The antibody Fv covers an arginine-rich face of an excisionase family DNA binding domain-containing protein from Bacteroidales: parts of two helices, the glycine-rich turn between them and a neighbouring loop.

Target: MLNEEVLKIVLNDKTFGQREAATIVGGRGRLFRLVGSGAIRAEKKPANRQNGRWYCNAFDVLKHAALK

Starting design: VH: EVQLQQSGAELARPGASVKLSCKASGYTFTDYDMQWVKQRPGQGLEWIGAIEPEGGFTRYIQNFKGKATLTADKSSSTAYMQLSSLASEDSAVYYCAREEFYGNRIALDYWGQGTSVTVSS VL: DIVMTQSPASLSMAIGEKVTIRCITSTDISKYLNWYQQKPGEPPKLLISEASKLQPGVPSRFSSSGYGTDFVFTIENMLSEDVADYYCLQLFGYPDTFGGGTKLEIK

A model of the two together, with the target as the first chain:
């Protein structure tokens, strides 16, 4: 049995990389619109490099899932 | 420099299968997804599907599920597309294209030269 | 799937004229639209990404604008080397989808 409050706590400490996050939300541009609006918390690592990889909050990503 | 070299033209009979290749060079193969696109003579571009070479994950448009199978060989930096149960409507030029999705930029930035497939009865 | 309605399907223009091609999308795709040029016997070539960002080496007579659902591609001062097919492509939502294309010819 899944406990929603435990999942929220655990998932808020986890991230998806940008490729997996885009798959879950149904599009690469859709992911970055959600990141830009603040609906998905994300950060680039390393922050000071142009080609840094983005890591997206797992709870936020799953809240916006569009898997069919 | 980035280069996608596709395999040579294919002539096949109805019902056969062909396997097309796309050899990548000039970049880290596993950092970029590979897309496949169909173009029938005198017609527009139609997206087929994509593969993530690192994990082997694939995505297809509905029309190509069961028709196309995408694979990748990381050791040779080569992506493959197998077309099965060939019919006359499968006669087309097939392109591979690299998808830039590193950071927040998204584009199909480099394309192979295309492979012509002709299905004749 | 996101439907891309590209117009016109064909266009004949004189040298020096302004070319305008439109792409209308079935849903808001933000800025995630690219423009491609395809000359006979060649693969598509990326001209513009992110609705308006010109690729290196692409002449400044090419431009594009738009956001959301309505996008416009422009060639100022048509040249003979601009004879090609042109396509829009959305990279907002899976699956990726192309516009129907525009055949550009000299009048």
């Amino acid at each position: 049995m899944l406990n929603e409050e435990v999942l929220k706590i655990v998932l808020n400490d986890k991230t998806f990389g940008q490729r997996e996050a885009a798959t879950i939300v149904g599009g690469r541009g859709r992911l970055f619109r959600l990141v830009g609006s603040g609906a998905i918390r994300a950060e680039k690592k390393p922050a000071n490099r142009q080609n840094g990889r983005w890591y997206c909050n797992a709870f936020d990503v799953l809240k916006h899932a569009a898997l069919k | 420099e980035v280069q996608l070299q596709q395999s040579g033209a294919e002539l096949a009979r109805p019902g056969a299968s062909v396997k097309l290749s796309c050899k990548a060079s000039g970049y880290t193969f596993t950092d970029y997804d590979m897309q496949w696109v169909k173009q029938r003579p005198g017609q527009g571009l139609e997206w087929i599907g994509a593969i993530e070479p690192e994990g082997g994950f694939t995505r297809y448009i509905q029309n190509f599920k069961g028709k196309a199978t995408l694979t990748a060989d990381k050791s040779s930096s080569t992506a493959y597309m197998q077309l099965s149960s060939l019919a006359s409507e499968d006669s087309a030029v097939y392109y591979c294209a690299r998808e830039e999705f590193y950071g927040n930029r998204i584009a199909l930035d480099y394309w192979g030269q295309g492979t012509s497939v002709t299905v004749s009865s | 799937d996101i439907v891309m309605t590209q117009s016109p399907a064909s266009l004949s223009m004189a040298i020096g004229e302004k070319v305008t091609i439109r792409c209308i999308t079935s849903t808001d795709i933000s800025k995630y639209l690219n423009w491609y040029q395809q000359k006979p016997g060649e693969p598509p070539k990326l001209l513009i990404s992110e609705a308006s960002k010109l690729q290196p080496g692409v002449p400044s007579r090419f431009s594009s604008s738009g956001y959301g659902t309505d996008f416009v591609f422009t060639i100022e001062n048509m040249l003979s080397e601009d004879v090609a097919d042109y396509y829009c492509l959305q990279l907002f939502g899976y699956p990726d989808t192309f516009g129907g294309g525009t055949k550009l010819e000299i009048k």

Numbering is sequential along each chain. Binder residues carry HC (heavy chain) or LC (light chain), and unlabelled residues are the target's. At the outset, HC CDR3 lies against Q18, R28 and F32, LC CDR3 follows the backbone from G26 to R30, and acidic side chains meet R19, R28 and R33. All structures and changes in binding here are computed, not measured.

## Trial 1

HC T30Q/R59Q/F101Y comes with LC L91Q. HC T30 grazes R19 and HC R59 grazes T23, HC F101 packs against Q18, R19, A22, R28 and F32, and LC L91 bonds to the G29 backbone.

The variant is predicted to bind more weakly. The pose shifts, with HC Y101 now against Q18, G52 and R53. HC Q59 hydrogen-bonds to R19 and T23, but the LC D28 salt bridge to R33 goes. The added hydroxyl may fit poorly where the phenylalanine sat, though any of the mutations could contribute.

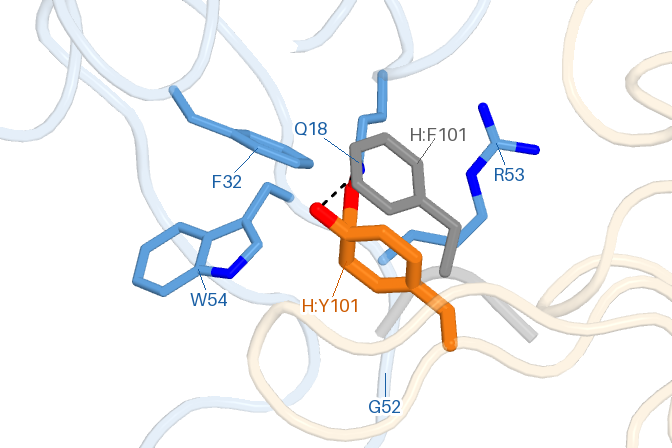
HC F101Y near Q18, F32, G52 and R53, with the old binder laid onto the new pose (old side chain gray, new orange, target residues blue). Here and below, any dashes link polar atoms that lie close in one sampled model; a bond that most other predictions lack is treated as absent in the text.

## Trial 2

This trial combines HC D33W/R59N/F101S with LC F92Y. HC D33 pairs with R19, HC R59 brushes T23, HC F101 lies between the helices, and LC F92 rests on G29, R30 and R33.

Predicted affinity falls. LC Y92 keeps the old contacts, but HC W33 and HC S101 only skim the target. Losing a salt bridge and a well-packed ring is the likely cost.

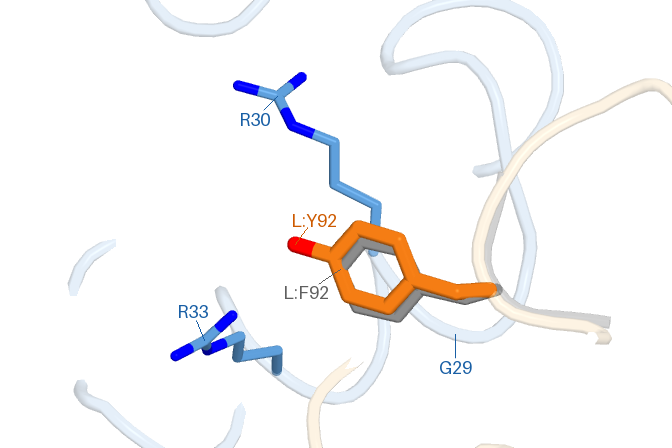
LC F92Y beside G29, R30 and R33.

## Trial 3

Next come HC N104V and LC Y32D/F92Y. HC N104 touches F32, LC Y32 covers G29, and LC F92 lies along G29, R30 and R33.

These mutations are predicted to impair binding. LC D32 pairs with R33, but LC D28 lets go of it, so one bridge merely replaces another. Both HC V104 and HC F101 lose touch with F32, and that thinner packing may explain the result.

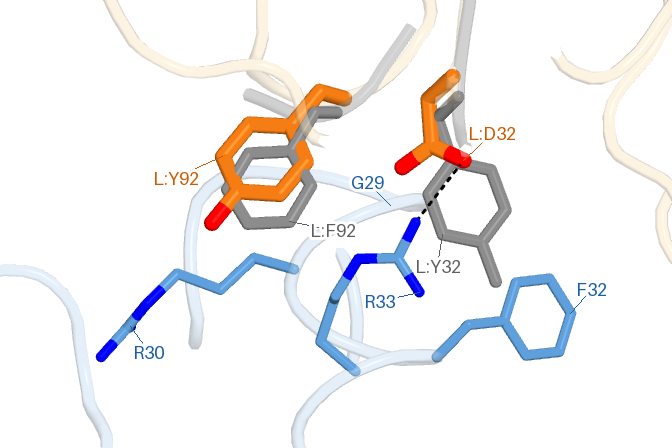
LC Y32D/F92Y with G29, R30, F32 and R33.

## Trial 4

HC E99D shortens an acid paired with R28, and LC L91T replaces a leucine that contacts G29 through the backbone.

The pair is predicted to strengthen binding and becomes the current lead. HC D99 keeps the salt bridge, while LC T91 keeps the backbone bond and also packs against R28. Smaller side chains may seat this arginine more snugly, although their contributions cannot be separated.

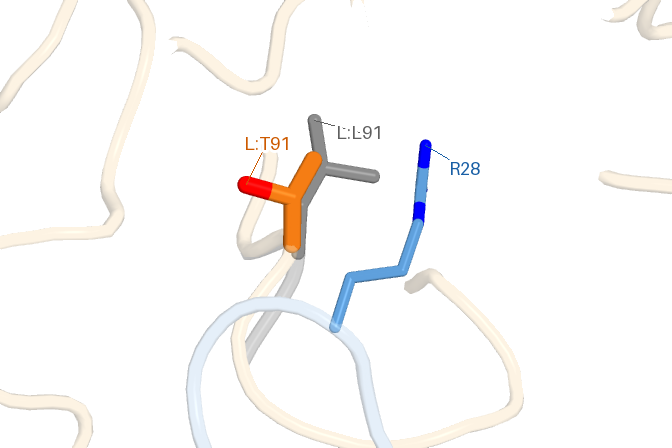
LC L91T next to R28.

## Trial 5

HC G103D joins LC F92D/D96L. In the current lead, HC G103 has no lasting contact, LC F92 covers G29, R30 and R33, and LC D96 forms a salt bridge with R28.

Predicted affinity falls sharply, and the complex cannot be modelled reliably. There are no new contacts to read, but removing both an aromatic surface and a countercharge to R28 is a plausible cause.

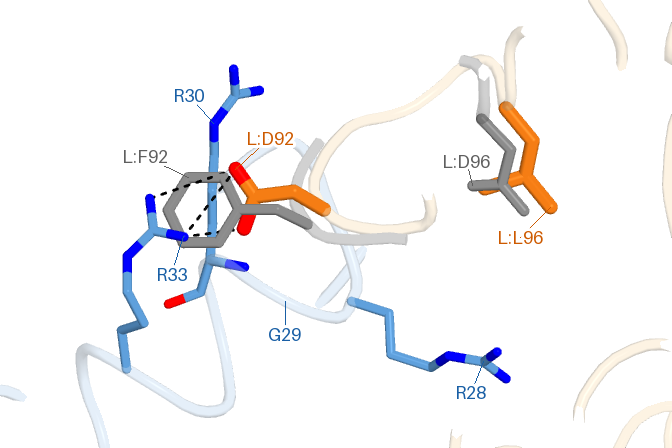
LC F92D/D96L with R28, G29, R30 and R33.

## Trial 6

HC G103D, again at a position without steady contact, accompanies LC Y32K/Y94M/D96Y. LC Y32 sits on G29, LC Y94 spans A22 and G26 to R28, and LC D96 pairs with R28.

This design is predicted to bind far more weakly, with its placement uncertain. Losing an acid and adding a lysine probably suits the basic surface poorly, and the rings over the glycines are gone too.

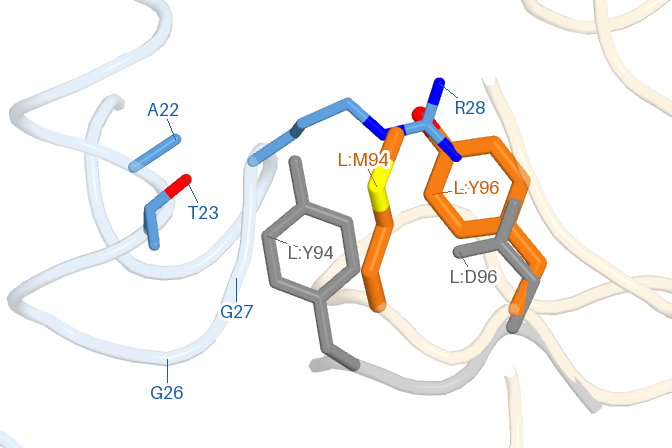
LC Y94M/D96Y laid onto the earlier design's pose, near A22, T23, G26, G27 and R28.

## Trial 7

HC F57Y alters a residue with no regular target contact, while LC F92H alters the ring on G29, R30 and R33.

Together they are predicted to weaken binding. HC Y57 reaches T23, and LC H92 retains the backbone bonds but no longer packs against R33. The smaller, more polar ring may cover this helix less well.

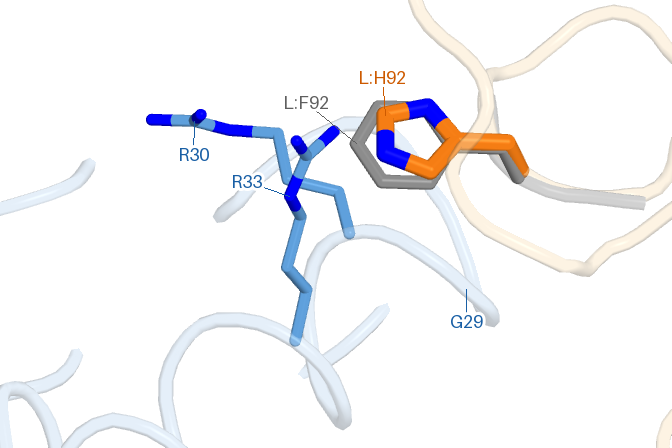
LC F92H alongside G29, R30 and R33.

## Trial 8

The mutations are HC F57L/G103D/N104H and LC G93D. HC F57 and HC G103 make no steady contact, HC N104 grazes W54, and LC G93 brushes G26 and G27.

Predicted affinity rises, making this the current lead. HC D103 forms a salt bridge with K44 and a hydrogen bond to W54, LC D93 pairs with R30, and HC H104 packs against F32. The new acids probably help by reaching further positive charges while the R28 partners stay in place. HC G103D is thus tolerated here, which points toward its companions as the trouble in trials 5 and 6.

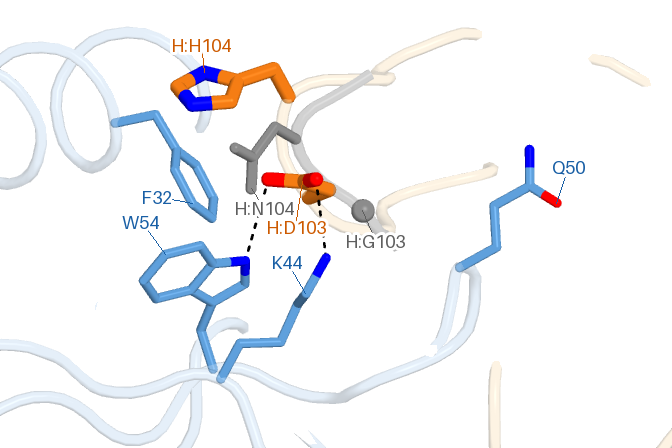
HC G103D/N104H among F32, K44, Q50 and W54.

## Trial 9

HC R59N/D99W is combined with LC Y32H/F92R. HC R59 skims T23, HC D99 pairs with R28, LC Y32 covers G29, and LC F92 packs on G29, R30 and R33.

The set is predicted to impair binding severely, and no dependable pose emerges. Tryptophan cannot replace the charge beside R28, and an arginine facing R30 and R33 would likely be repelled.

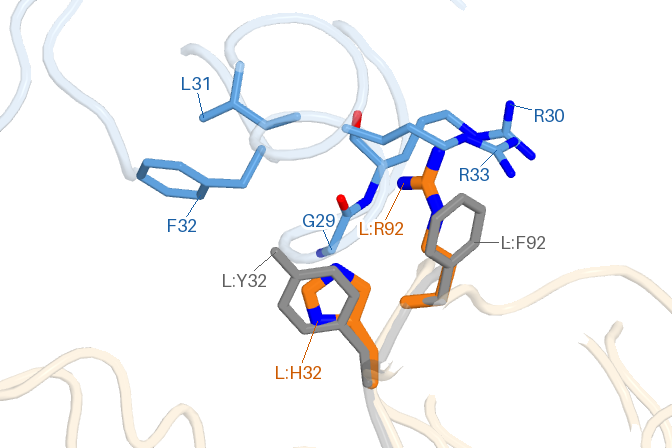
LC Y32H/F92R laid onto the earlier design's pose, by G29, R30, F32 and R33.

## Trial 10

All of HC E52D/G55D/I106V lie in one chain. HC E52 packs against R19, HC G55 has no consistent contact, and HC I106 rests on R28.

The variant is predicted to bind more tightly and takes over as the current lead. HC D52 adds a salt bridge to R19, and HC V106 touches F32 as well as R28, though HC D103 loses its bond to W54. The shorter side chains seem to fit better. HC D55 finds no partner, so any contribution from it would be indirect.

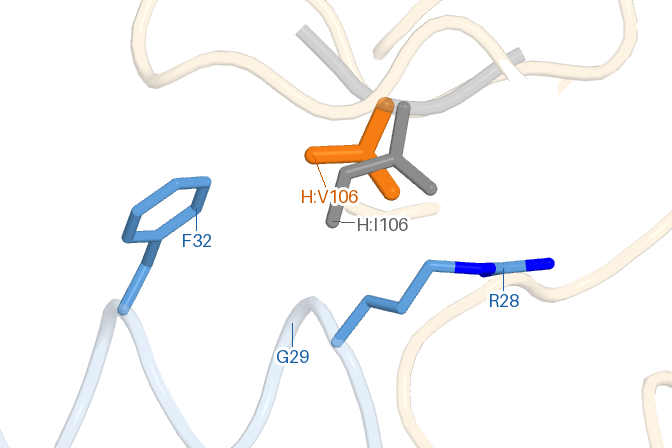
HC I106V with R28, G29 and F32.

## Trial 11

Here HC D103V/H104Y meets LC T91Q/Y94L. HC D103 pairs with K44, HC H104 now lacks a steady contact, LC T91 hydrogen-bonds to R28 and G29, and LC Y94 lies over A22 and G26 to R28.

Predicted affinity falls a long way, leaving the binding mode unresolved. Valine cannot pair with K44, and leucine probably covers the glycine turn less well than a flat ring.

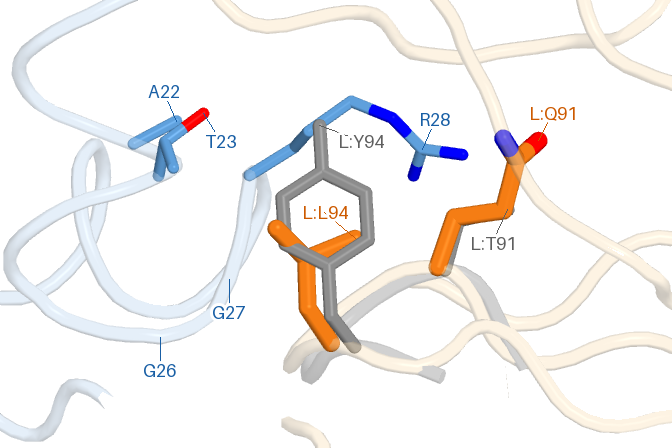
LC T91Q/Y94L laid onto the earlier design's pose, near A22, T23, G26, G27 and R28.

## Trial 12

HC F101Y/L108Y is tried with LC D28Y/F92L. HC F101 packs between Q18 and F32, HC L108 grazes R28, LC D28 pairs with R33, and LC F92 covers G29, R30 and R33.

The combination is predicted to weaken binding greatly and yields no trustworthy complex. R33 may suffer from losing its acid and its ring together. HC F101Y also featured in trial 1, but is never tested alone.

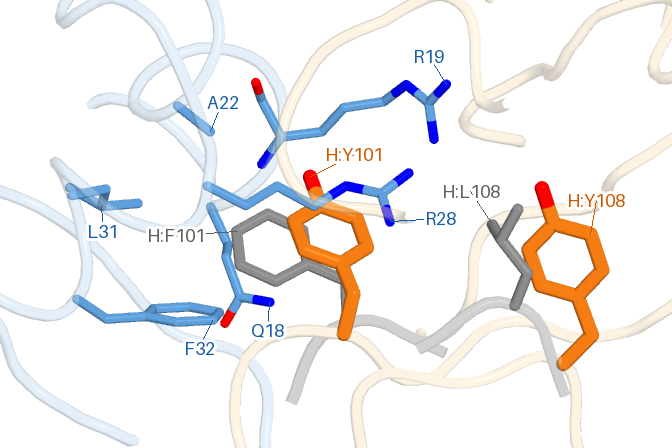
HC F101Y/L108Y amid Q18, R19, A22, R28 and F32.

## Trial 13

HC D99Y and LC T91E both change neighbours of R28, which the aspartate holds by a salt bridge and the threonine by a hydrogen bond.

The result is predicted to bind much more weakly. HC Y99 still packs against R28, but LC E91 keeps only the backbone bond to G29 and supplies no replacement bridge. Apparently an acid must be precisely placed to serve this arginine.

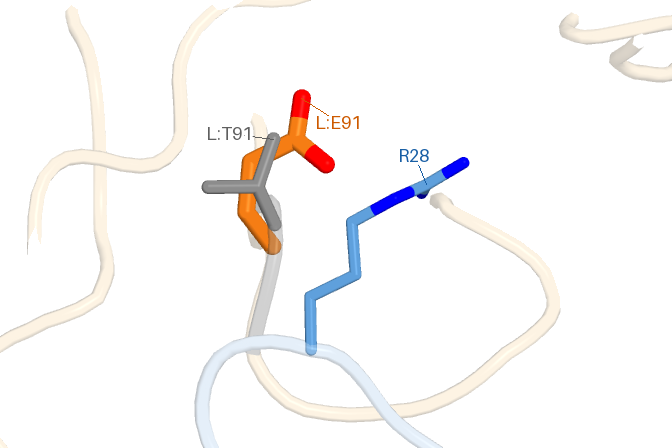
LC T91E beside R28.

## Trial 14

HC V106E goes with LC T91G/F92W. HC V106 packs against R28 and F32, LC T91 bonds to R28 and G29, and LC F92 follows the helix from R28 to R33.

Predicted affinity falls steeply, with no credible placement of the Fv. Glutamate may be unwelcome against F32, glycine gives up the threonine side chain, and tryptophan may be too bulky.

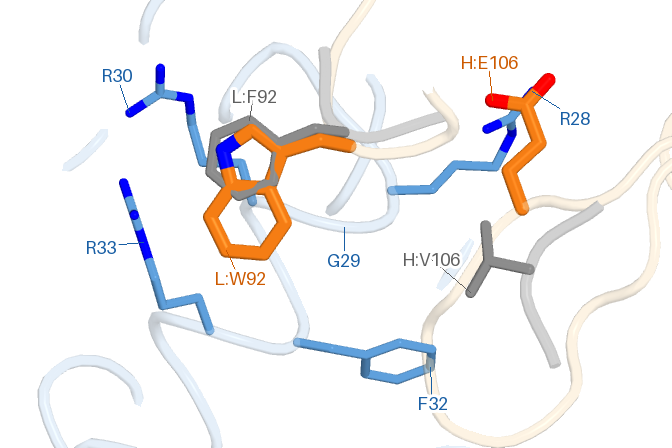
HC V106E and LC F92W laid onto the earlier design's pose, with R28, G29, R30, F32 and R33.

## Trial 15

LC Y32E/D93E replaces a tyrosine resting on G29 and F32 and lengthens the acid paired with R30.

This pair is predicted to impair binding markedly. LC E32 touches G29 but not F32, and LC E93 loses R30, merely brushing G26 and G27. HC E54 gains a bridge to R19, while HC V106 slips off F32. Extra negative charge evidently does not make up for the lost fit.

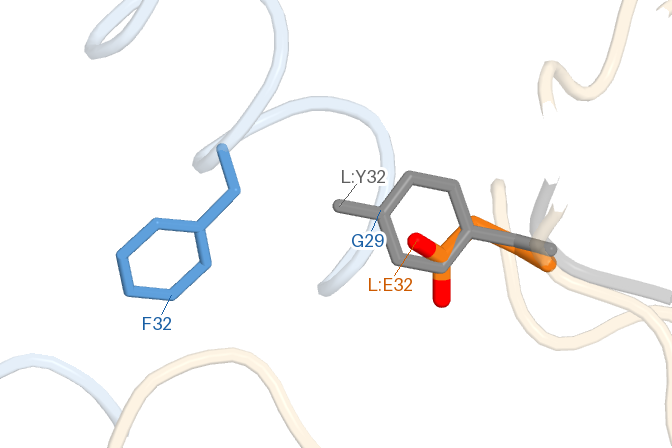
LC Y32E near G29 and F32.

## Trial 16

HC H104G removes a side chain with no stable contact, and LC D96L removes a partner of R28.

The variant is predicted to bind far more weakly, and its pose is uncertain. As in trials 5 and 6, losing LC D96 accompanies a large drop, suggesting that this bridge matters, though glycine might also loosen HC CDR3.

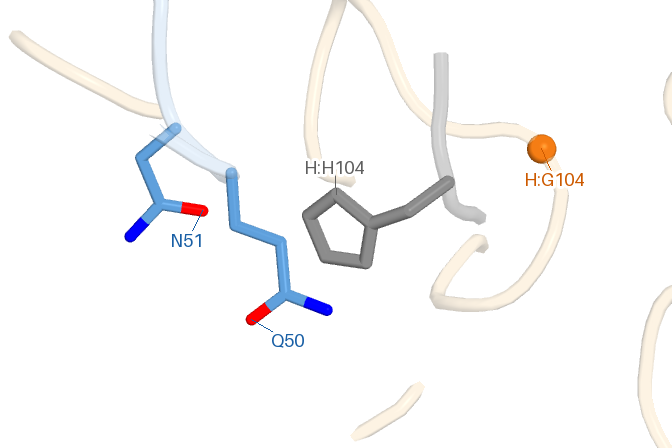
HC H104G laid onto the earlier design's pose, near Q50 and N51.

## Trial 17

HC Y32F/L108F is paired with LC T91I. HC Y32 skims R19 and N51, HC L108 skims R28, and LC T91 hydrogen-bonds to R28 and G29.

Predicted affinity falls substantially. Both new phenylalanines remain marginal. LC I91 packs against R28 without the hydrogen bond, and HC D99 loses its packing there. The surroundings of R28 may be crowded, but these modest contact changes do not fully explain so large a drop.

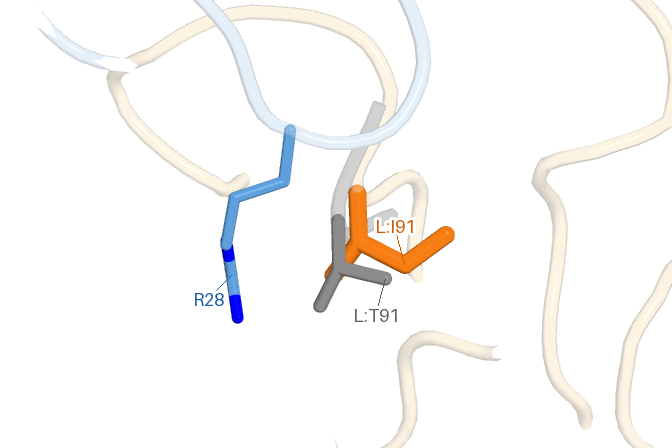
LC T91I next to R28.

## What the predictions favor

The best design is that of trial 10, carrying HC E52D/G55D/F57L/E99D/G103D/N104H/I106V and LC L91T/G93D. Its interface is confidently modelled, and it is predicted to bind far more tightly than the start.

Final design: VH: EVQLQQSGAELARPGASVKLSCKASGYTFTDYDMQWVKQRPGQGLEWIGAIDPEDGLTRYIQNFKGKATLTADKSSSTAYMQLSSLASEDSAVYYCARDEFYDHRVALDYWGQGTSVTVSS VL: DIVMTQSPASLSMAIGEKVTIRCITSTDISKYLNWYQQKPGEPPKLLISEASKLQPGVPSRFSSSGYGTDFVFTIENMLSEDVADYYCLQTFDYPDTFGGGTKLEIK

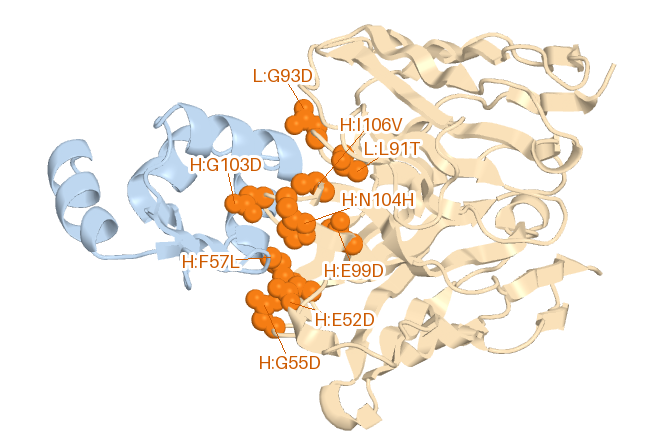
The whole final complex, with the target pale blue, the binder pale orange and side chains that differ from the start as orange spheres.

The predictions favor short, well-placed acids facing the target's basic residues. R28 is central, held by HC D99 and LC D96, with the small polar LC T91 and compact hydrophobic HC V106 alongside. Around it, HC D33 and HC D52 pair with R19, HC D31 with R53, HC D103 with K44, LC D93 with R30 and LC D28 with R33.

They also favor aromatic rings on the exposed backbone and nonpolar patches: HC F101 between Q18 and F32, LC Y94 over the glycine turn, LC F92 along G29, R30 and R33, and LC Y32 on G29 and F32.

The changes to avoid are removing the acids at R28, adding bulk around it, bringing positive charge to this face, and trading those rings even for acids. Because mutations always come in groups, these preferences are inferred from patterns across trials rather than established for any single residue.